# Design review: a nanobody against an Alicyclobacillus helix-turn-helix protein

Target, a helix-turn-helix protein from Alicyclobacillus (possibly one domain of it): MKLSLNVPVVKQFMQKKGWNERDLARHMGISYTTVYRAMRGQRGVGGLFVKKLMCVVGGDLALDDVVIDVTLLPGGNEIQDKG

Starting nanobody: EVQLVESGGGLVQAGGSLRLFCAASGFTDSNRPTAWLRQAPGKRREWVALILSSGTTFYADSVKDRFTISRDNAKNTVSLQMNSLKPEDTAIYFCARQRAFRPALWGQGTQVTVSS

The two are predicted to dock like this:
């Protein structure tokens, strides 16, 4: 099983906060490089990364929407919202 | 033990419509992200649509504006409304639902055949 960060959902949260990836890393208390790679699908999401991310997003995003099985995504990358 | 079961497939003429349903055979949180995928003979499985727990939806470009994914939590179902069907939409359609840190639940598929 492979889990992936739902990058569009995290980007939407960051846009609402006015944050870039360095801001996200700062609030998560991790390196910019770790966020950079996660947002580009260049690494899997570990338990510590997920814990730190969920602390930052709080109740604004559900865990299941943020960290998702890659088989539910078109290659684990960007999905255009249709409301 | 718990399985997803797709239904609503069948034969339809081009331009027609079908509605597929994805139901669980036992307990599962229907509010978890659920996707539809399809596989035509001789082709790789293709992602079709996704509905998140938030209700936000996503679609493959090939089905955008023709297909609509929706959820009915009271009935514990996710459905796929397919309009303006084309022969290219012919495939076995699968639903898959996310589980927390475990492989997704999958159904066995339902056949959709669109004749020209």
């Amino acid at each position: 099983m492979k889990l992936s960060l739902n990058v569009p959902v995290v980007k939407q949260f960051m846009q609402k906060k006015g944050w870039n990836e360095r801001d996200l890393a700062r609030h998560m208390g991790i390196s910019y490089t770790t966020v950079y790679r996660a947002m580009r699908g260049q690494r899997g999401v570990g338990g510590l990364f997920v814990k730190k991310l969920m602390c930052v997003v709080g109740g604004d995003l559900a865990l299941d929407d943020v960290v998702i099985d890659v088989t539910l995504l078109p290659g684990g990358n960007e999905i255009q919202d249709k409301g | 033990e718990v399985q997803l079961v797709e239904s609503g497939g069948g034969l339809v003429q081009a331009g027609g419509s079908l509605r597929l349903f994805c139901a669980a055979s036992g307990f599962t949180d229907s509010n978890r992200p659920t996707a539809w995928l399809r596989q035509a003979p001789g082709k790789r499985r293709e992602w079709v649509a996704l509905i998140l727990s938030s209700g936000t939806t996503f679609y493959a470009d090939s089905v955008k504006d023709r297909f609509t994914i929706s959820r009915d939590n009271a009935k514990n179902t996710v459905s796929l409304q397919m309009n303006s069907l084309k022969p290219e939409d012919t495939a076995i359609y699968f639903c898959a639902r996310q589980r927390a840190f475990r492989p997704a639940l999958w159904g066995q598929g339902t056949q959709v055949t669109v004749s020209s």

The site combines acidic target residues (Asp64, Asp65, Asp69) with hydrophobic ones (Ile68, Leu72, Leu73, Pro74). All three nanobody CDRs contact it, as do framework Trp47 and Trp106. Nanobody numbering is sequential along the chain.

All structures and binding effects here, however plausible, are computed rather than measured. Each step applies one or more swaps to the baseline, the best design so far.

## Step 1: F58L

Phe58, in the nanobody's CDR2, has no consistent contact with the target. Shortening it to leucine leaves predicted affinity about the same, and the baseline stays. Leu58 finds no steady partner either, which probably explains the indifference.

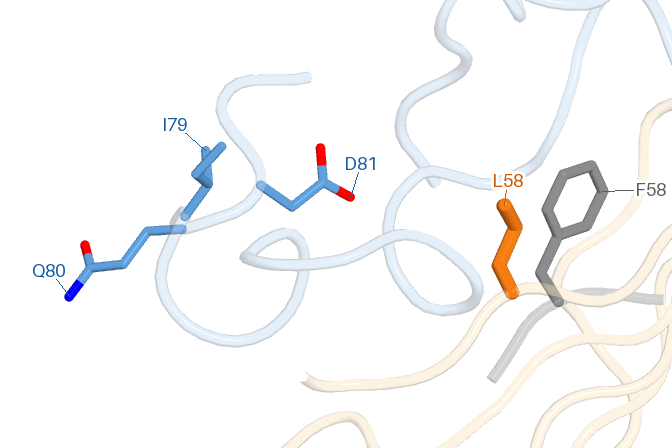
F58L near target Ile79, Gln80 and Asp81, with the old side chain gray, the new one orange and target residues blue. These views use one predicted model apiece and draw its polar contacts as dashes; some don't hold up in repeat predictions, and the text doesn't count them.

## Step 2: L52Y+Q98E

CDR2's Leu52 rests against target Asp65, while CDR3's Gln98 hydrogen-bonds to the target backbone at Asp64, Val67 and Asp69 and touches Ile68. The variant is predicted to bind far more weakly and is dropped. No reliable pose emerges. Glutamate would put negative charge among aspartates and lose the amide's hydrogen-bond donor, though tyrosine's bulk could also be responsible.

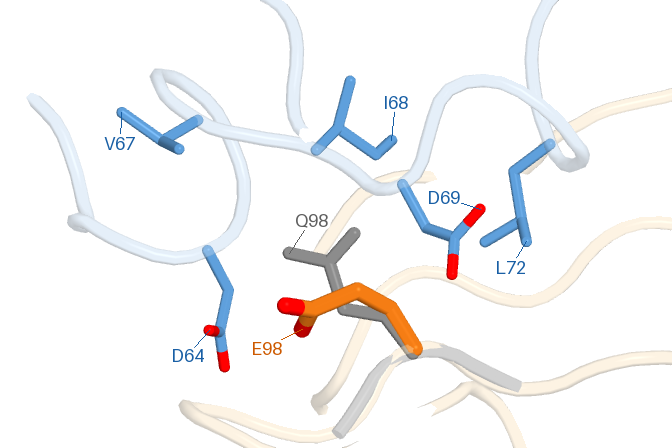
Q98E laid onto the baseline's pose, with target Asp64, Val67, Ile68 and Asp69.

## Step 3: P33H+R97H

Pro33 in CDR1 lies against target Asp64 and Ile68; Arg97 in CDR3 only grazes target Leu72. Predicted affinity decreases sharply, so neither histidine is kept. The binding mode becomes uncertain, perhaps because a larger, polar ring fits poorly in proline's place, but the swaps cannot be separated.

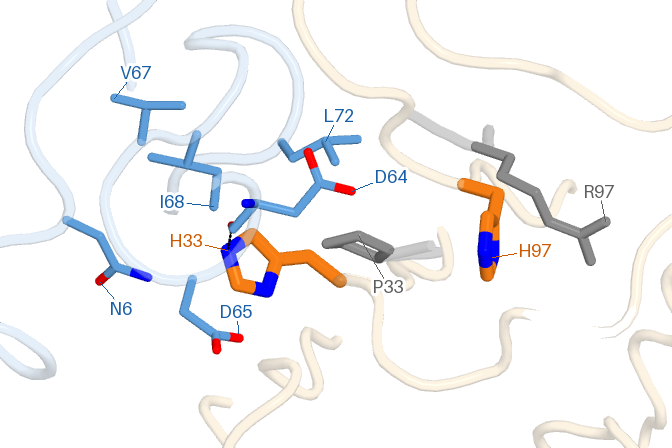
P33H+R97H around target Asp64, Ile68 and Leu72.

## Step 4: R32Y+Q98M

CDR1's Arg32 forms a salt bridge with target Asp64, and Gln98 bonds to the nearby target backbone. Replacing both is predicted to impair binding severely, and the baseline holds. The variant cannot be placed with confidence. Tyrosine lacks the positive charge and methionine the hydrogen-bond donor, so either loss may matter.

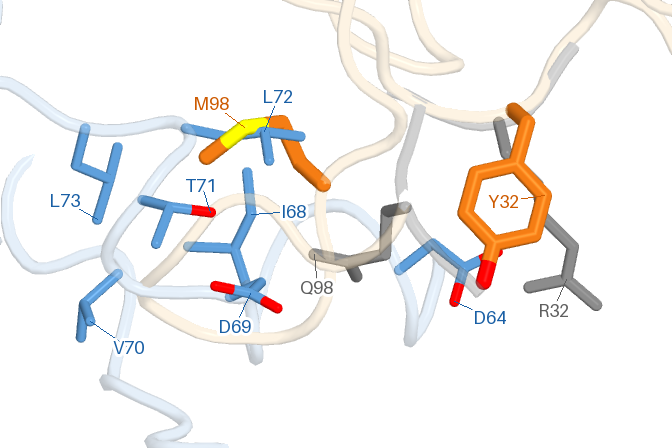
R32Y+Q98M laid onto the baseline's pose, with target Asp64, Ile68, Asp69 and Leu72.

## Step 5: R102A

Arg102 in CDR3 just brushes target Met1 and Asp69. With alanine, the modelled interaction is essentially unchanged, and the swap is not adopted. Ala102 is equally peripheral, and neighbouring Phe101 loses its packing on target Leu3 and Leu63. The loop tip appears to contribute little.

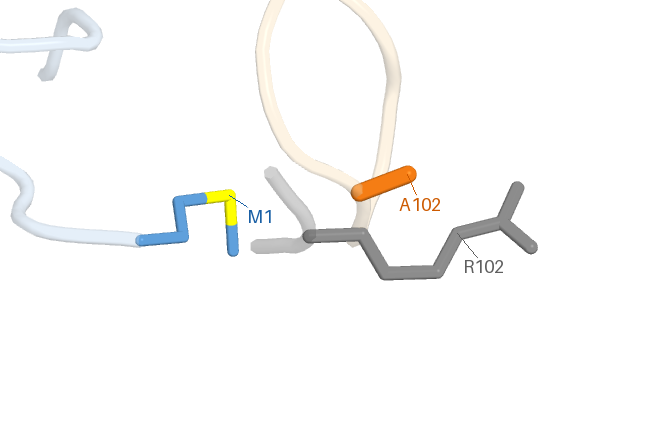
R102A beside target Met1.

## Step 6: F101G

This swap removes the CDR3 ring that lies against target Leu3 and Leu63. Predicted affinity holds roughly level, and the baseline stays. Gly101 hardly reaches target Met1, and the nanobody's Pro103 loses its packing there. These hydrophobic contacts look useful but seem dispensable.

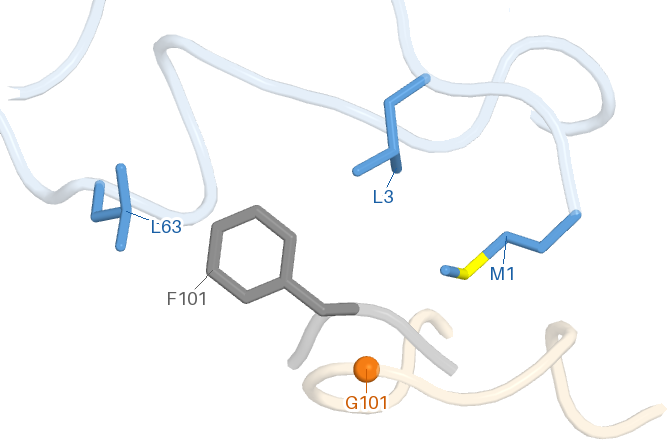
F101G with target Met1, Leu3 and Leu63.

## Step 7: S53T+S54R

Both CDR2 serines hydrogen-bond to target Asp65, Ser53 through side chain and backbone, Ser54 through its backbone. The pair is predicted to boost binding and becomes the baseline.

Thr53 keeps serine's bonds and adds packing on Asp65. Arg54 exchanges its Asp65 bond for bonds to the target backbone at Gly59 and Asp60. The nanobody's Leu52 now also meets target Val9, while Phe101 leaves target Leu3 and Leu63. Threonine's extra methyl and arginine's reach and charge plausibly suit this acidic patch, though neither can be credited alone.

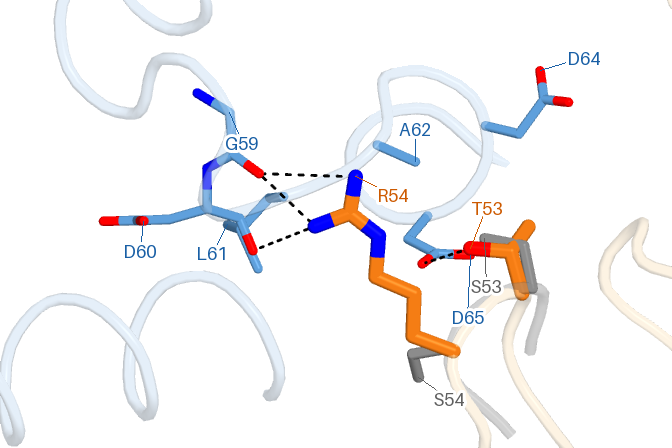
S53T+S54R with target Gly59, Asp60, Ala62 and Asp65.

## Step 8: L52F+R102Y

Leu52 now sits against target Val9 and Asp65, whereas Arg102 scarcely touches target Met1. The modelled interaction gets much weaker, and both swaps are discarded. There is no dependable pose. Since position 102 accepts alanine, crowding at 52 is the likelier cause, although Tyr102 is not cleared.

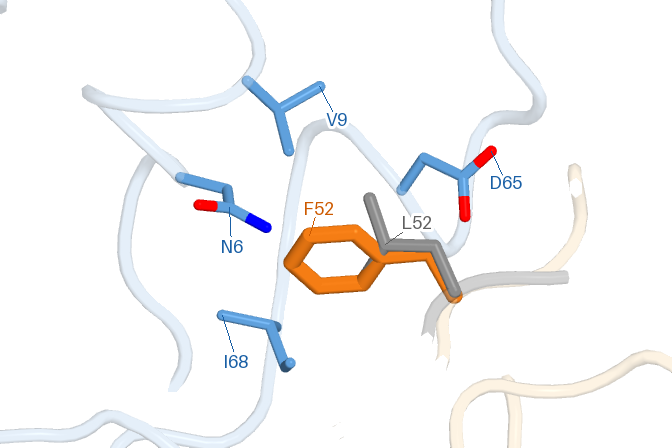
L52F among target Asn6, Val9, Asp65 and Ile68.

## Step 9: R32K+P33H

These swaps alter CDR1's salt bridge to target Asp64 and its proline packing on target Asp64 and Ile68. They are predicted to diminish binding greatly and go no further. The pose is again unresolved. Lysine preserves the charge, and P33H recurs from step 3, so suspicion falls on the histidine without proof.

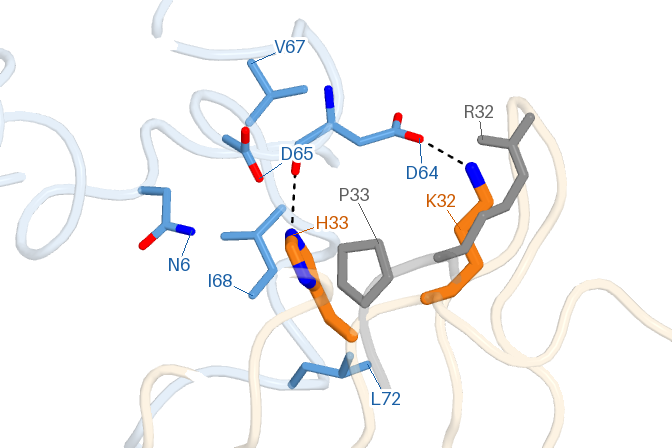
R32K+P33H near target Asp64, Asp65 and Ile68.

## Step 10: L50I+Q98H

CDR2's Leu50 contacts target Ile68 and Leu72, and Gln98 bonds to the target backbone at Asp64, Val67 and Asp69. This variant is predicted to bind more tightly, making it the new baseline.

Ile50 retains only Leu72. His98 keeps the Asp69 backbone bond and lies against Asp64, Ile68 and Asp69, while the nanobody's Ala104 gains packing on Asp69. A flat ring that also donates a hydrogen bond may fit better here than an amide, but isoleucine could share the credit.

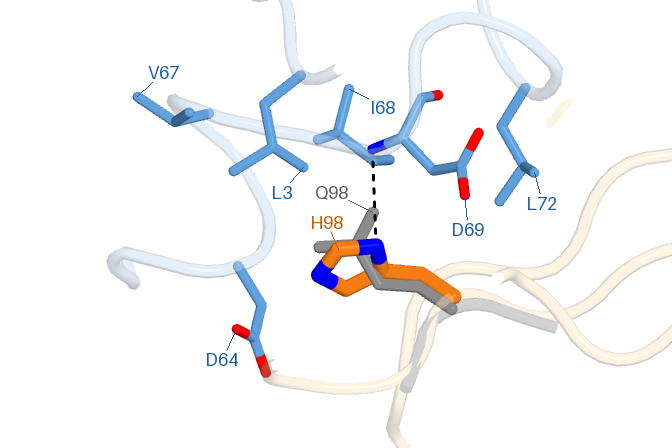
Q98H with target Asp64, Val67, Ile68 and Asp69.

## Step 11: T53I+F58L

Thr53 hydrogen-bonds to and packs against target Asp65. In this baseline, Phe58 rests on the target helix at Pro8, Val9 and Gln12. Predicted affinity decreases, so the pair is set aside.

Ile53 keeps the backbone bond and packs on target Ala62 and Asp65, but has no hydroxyl to offer the carboxylate. Leu58 misses Gln12, and Arg54 gains contact with target Leu61. The lost hydroxyl bond is a plausible cost.

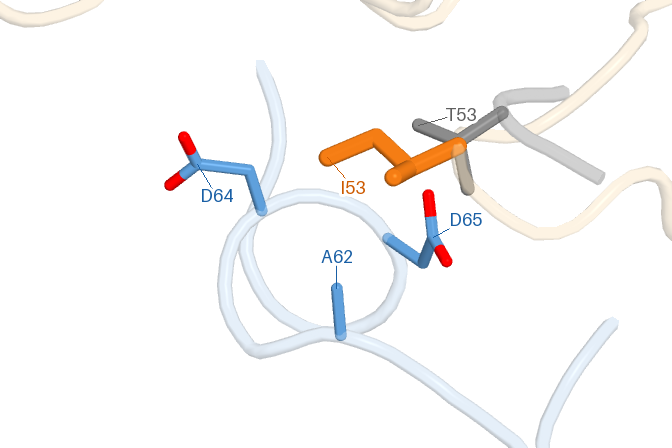
T53I with target Ala62, Asp64 and Asp65.

## Step 12: L52M

Leu52, against target Val9 and Asp65, becomes an unbranched methionine. This swap alone is predicted to impair binding greatly and is rejected. Met52 touches the same residues, and only Thr53's packing on Asp65 disappears, so the contacts do not explain the size of the drop. Alongside the tyrosine and phenylalanine variants, it suggests that leucine's compact, branched shape matters.

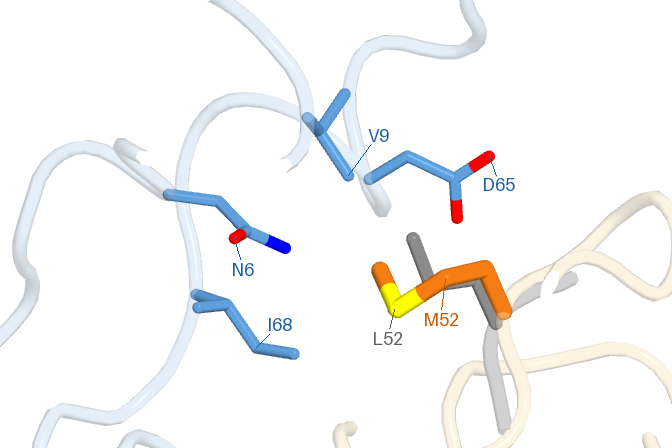
L52M among target Asn6, Val9, Asp65 and Ile68.

## Step 13: H98R+R99S

His98 lies against target Asp64, Ile68 and Asp69 and bonds to Asp69's backbone; its CDR3 neighbour Arg99 only skims target Met1. The modelled interaction gets far weaker, and the baseline stands. No trustworthy pose is found. Arginine may be too long for position 98 despite its favorable charge, though Ser99 could also disturb the loop.

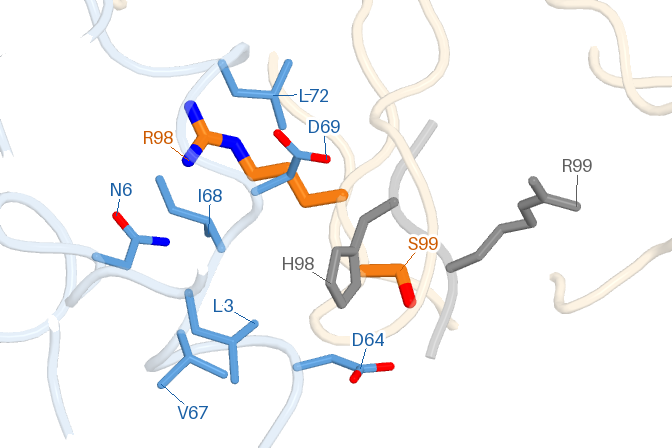
H98R+R99S near target Asp64, Ile68 and Asp69.

## Step 14: A35N+R102K

CDR1's Ala35 packs against target Leu72, while Arg102 remains at the fringe by target Met1. The variant is predicted to bind much more weakly and is not kept. Its placement is uncertain. A larger, polar asparagine against leucine seems a likelier problem than the conservative lysine swap.

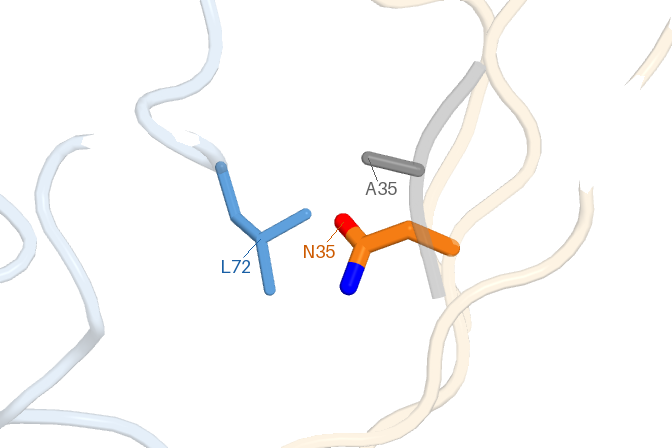
A35N beside target Leu72.

## Step 15: A35P+A96Y

Both alanines face target Leu72, Ala35 directly and CDR3's Ala96 only marginally. Predicted affinity decreases steeply, leaving the baseline in place. The model settles on no convincing pose. Proline could distort the nanobody's backbone, and tyrosine could overfill the space around Leu72.

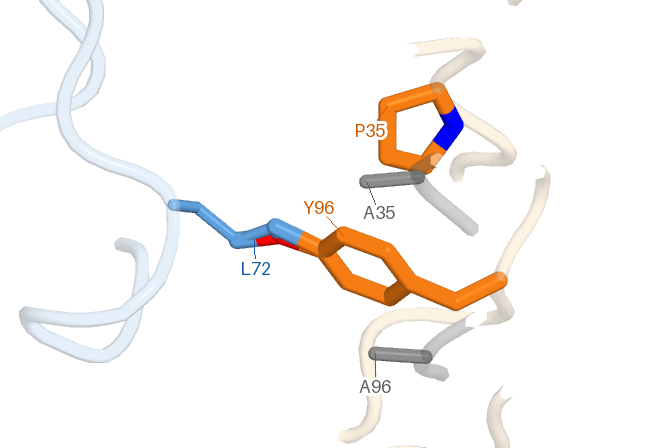
A35P+A96Y around target Leu72.

## Step 16: F58L

The swap from step 1 returns alone, now with Phe58 against target Pro8, Val9 and Gln12. It is predicted to improve binding and joins the baseline.

Leu58 keeps those partners, while Thr53 loses packing on target Asp65 and Arg54 its bond to target Asp60. The contacts offer no clear explanation, though leucine may fit the helix better now that this position touches it. The result also points to T53I as the liability in step 11.

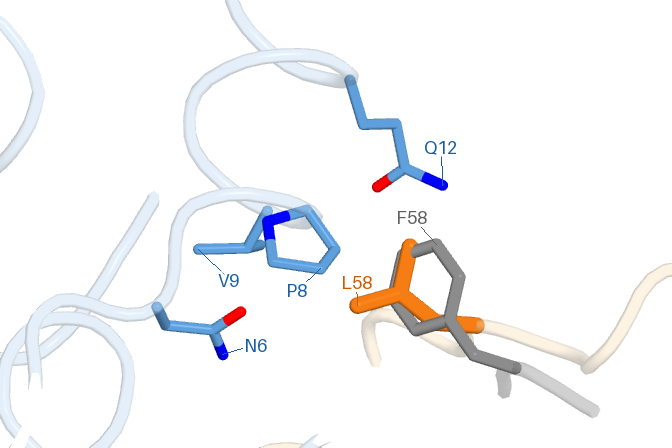
F58L against target Pro8, Val9 and Gln12.

## Step 17: T53V+A96D

Thr53 hydrogen-bonds to target Asp65 and touches Ala62, and Ala96 now packs on target Leu72. Together the swaps are predicted to diminish binding drastically, and they are dropped. The pose is unreliable. Valine, like isoleucine, lacks the hydroxyl, and aspartate would press a charge against leucine; either could be costly.

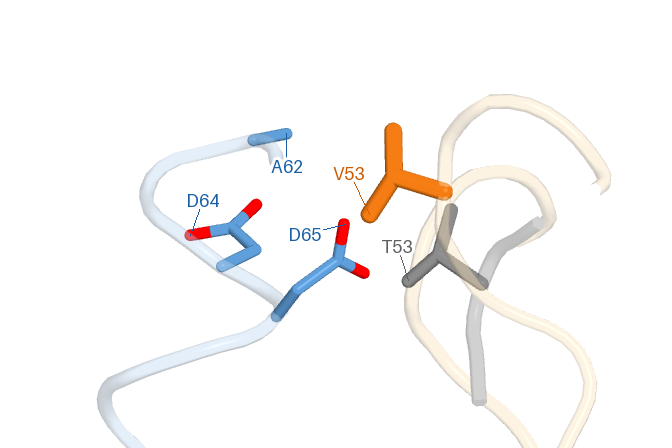
T53V with target Ala62, Asp64 and Asp65.

## Step 18: F101V

Phe101 by now makes only glancing contact with target Met1. Valine makes no appreciable difference to predicted affinity, so phenylalanine stays. Val101 is just as marginal, consistent with the tolerance of glycine here.

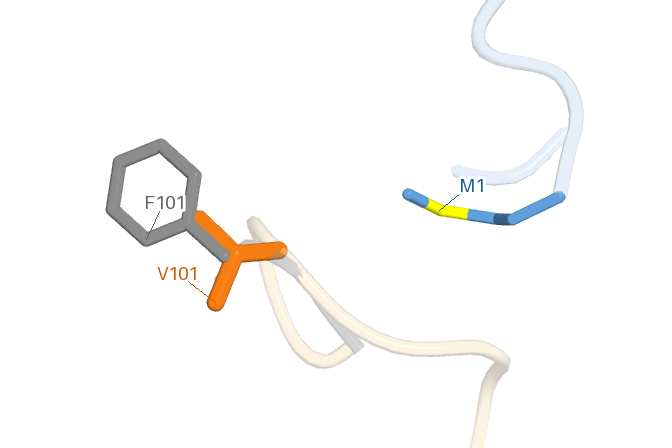
F101V beside target Met1.

## Step 19: R102Y+A104K

Arg102 grazes target Met1 and Asp69, while CDR3's Ala104 packs on Asp69 and bonds to it through its backbone. The modelled interaction gets much weaker, and the baseline is retained. No confident placement results. Lysine may be too large for this close approach, but Tyr102 also appears in step 8 and could contribute.

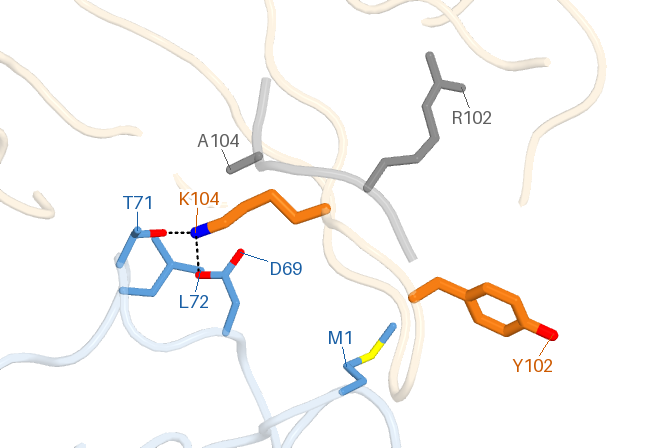
R102Y+A104K with target Met1, Asp69, Thr71 and Leu72.

## The resulting design

The best design overall comes from step 16: EVQLVESGGGLVQAGGSLRLFCAASGFTDSNRPTAWLRQAPGKRREWVAIILTRGTTLYADSVKDRFTISRDNAKNTVSLQMNSLKPEDTAIYFCARHRAFRPALWGQGTQVTVSS

It carries L50I+S53T+S54R+F58L+Q98H and is predicted to bind far more tightly than the starting nanobody, with a confidently modelled interface. In this complex, Arg54 bonds to the backbone of target Gly58, Thr57 bonds to target Gln12, and framework Leu37 and Arg45 meet target Asn77.

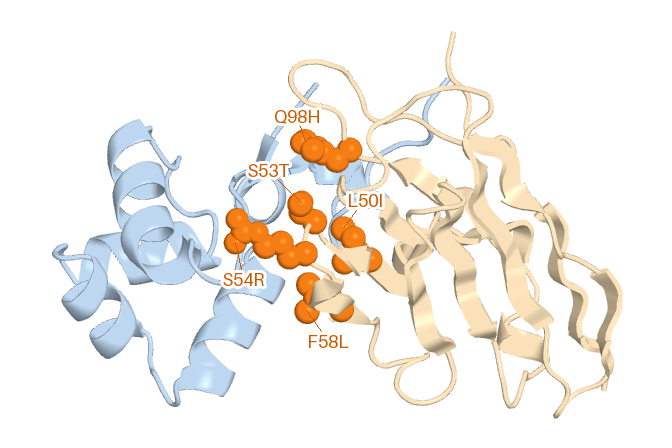
The whole final complex, with the target pale blue, the nanobody pale orange and the changed side chains as orange spheres.

## What this target wants from a binder

At the target's acidic patch, the predictions favor well-fitted hydrogen-bond donors: a small hydroxyl side chain at nanobody position 53 for Asp65, and histidine at 98 against Asp64, Ile68 and Asp69. Arg32 supplies the salt bridge to Asp64, and Arg54 reaches the adjacent loop. The preferences for Thr53, Arg54, Ile50 and His98 all rest on paired swaps.

Around target Leu72, they favor nonpolar packing from the nanobody's Ala35, Ile50 and Ala96, with Trp47 bonding to its backbone and covering Leu73 and Pro74. Against the helix bearing target Val9, they favor leucine at 52 and, once it makes contact, at 58. Pro33 and Ala104 provide compact packing worth preserving.

The clearest things to avoid are methionine at nanobody position 52 and losing the hydroxyl at 53. Paired swaps also caution against aromatics at 52, histidine at 33, glutamate, methionine or arginine at 98, and larger or charged residues at 35, 96 and 104. Smaller side chains at 101 and 102 are tolerated but bring no predicted gain.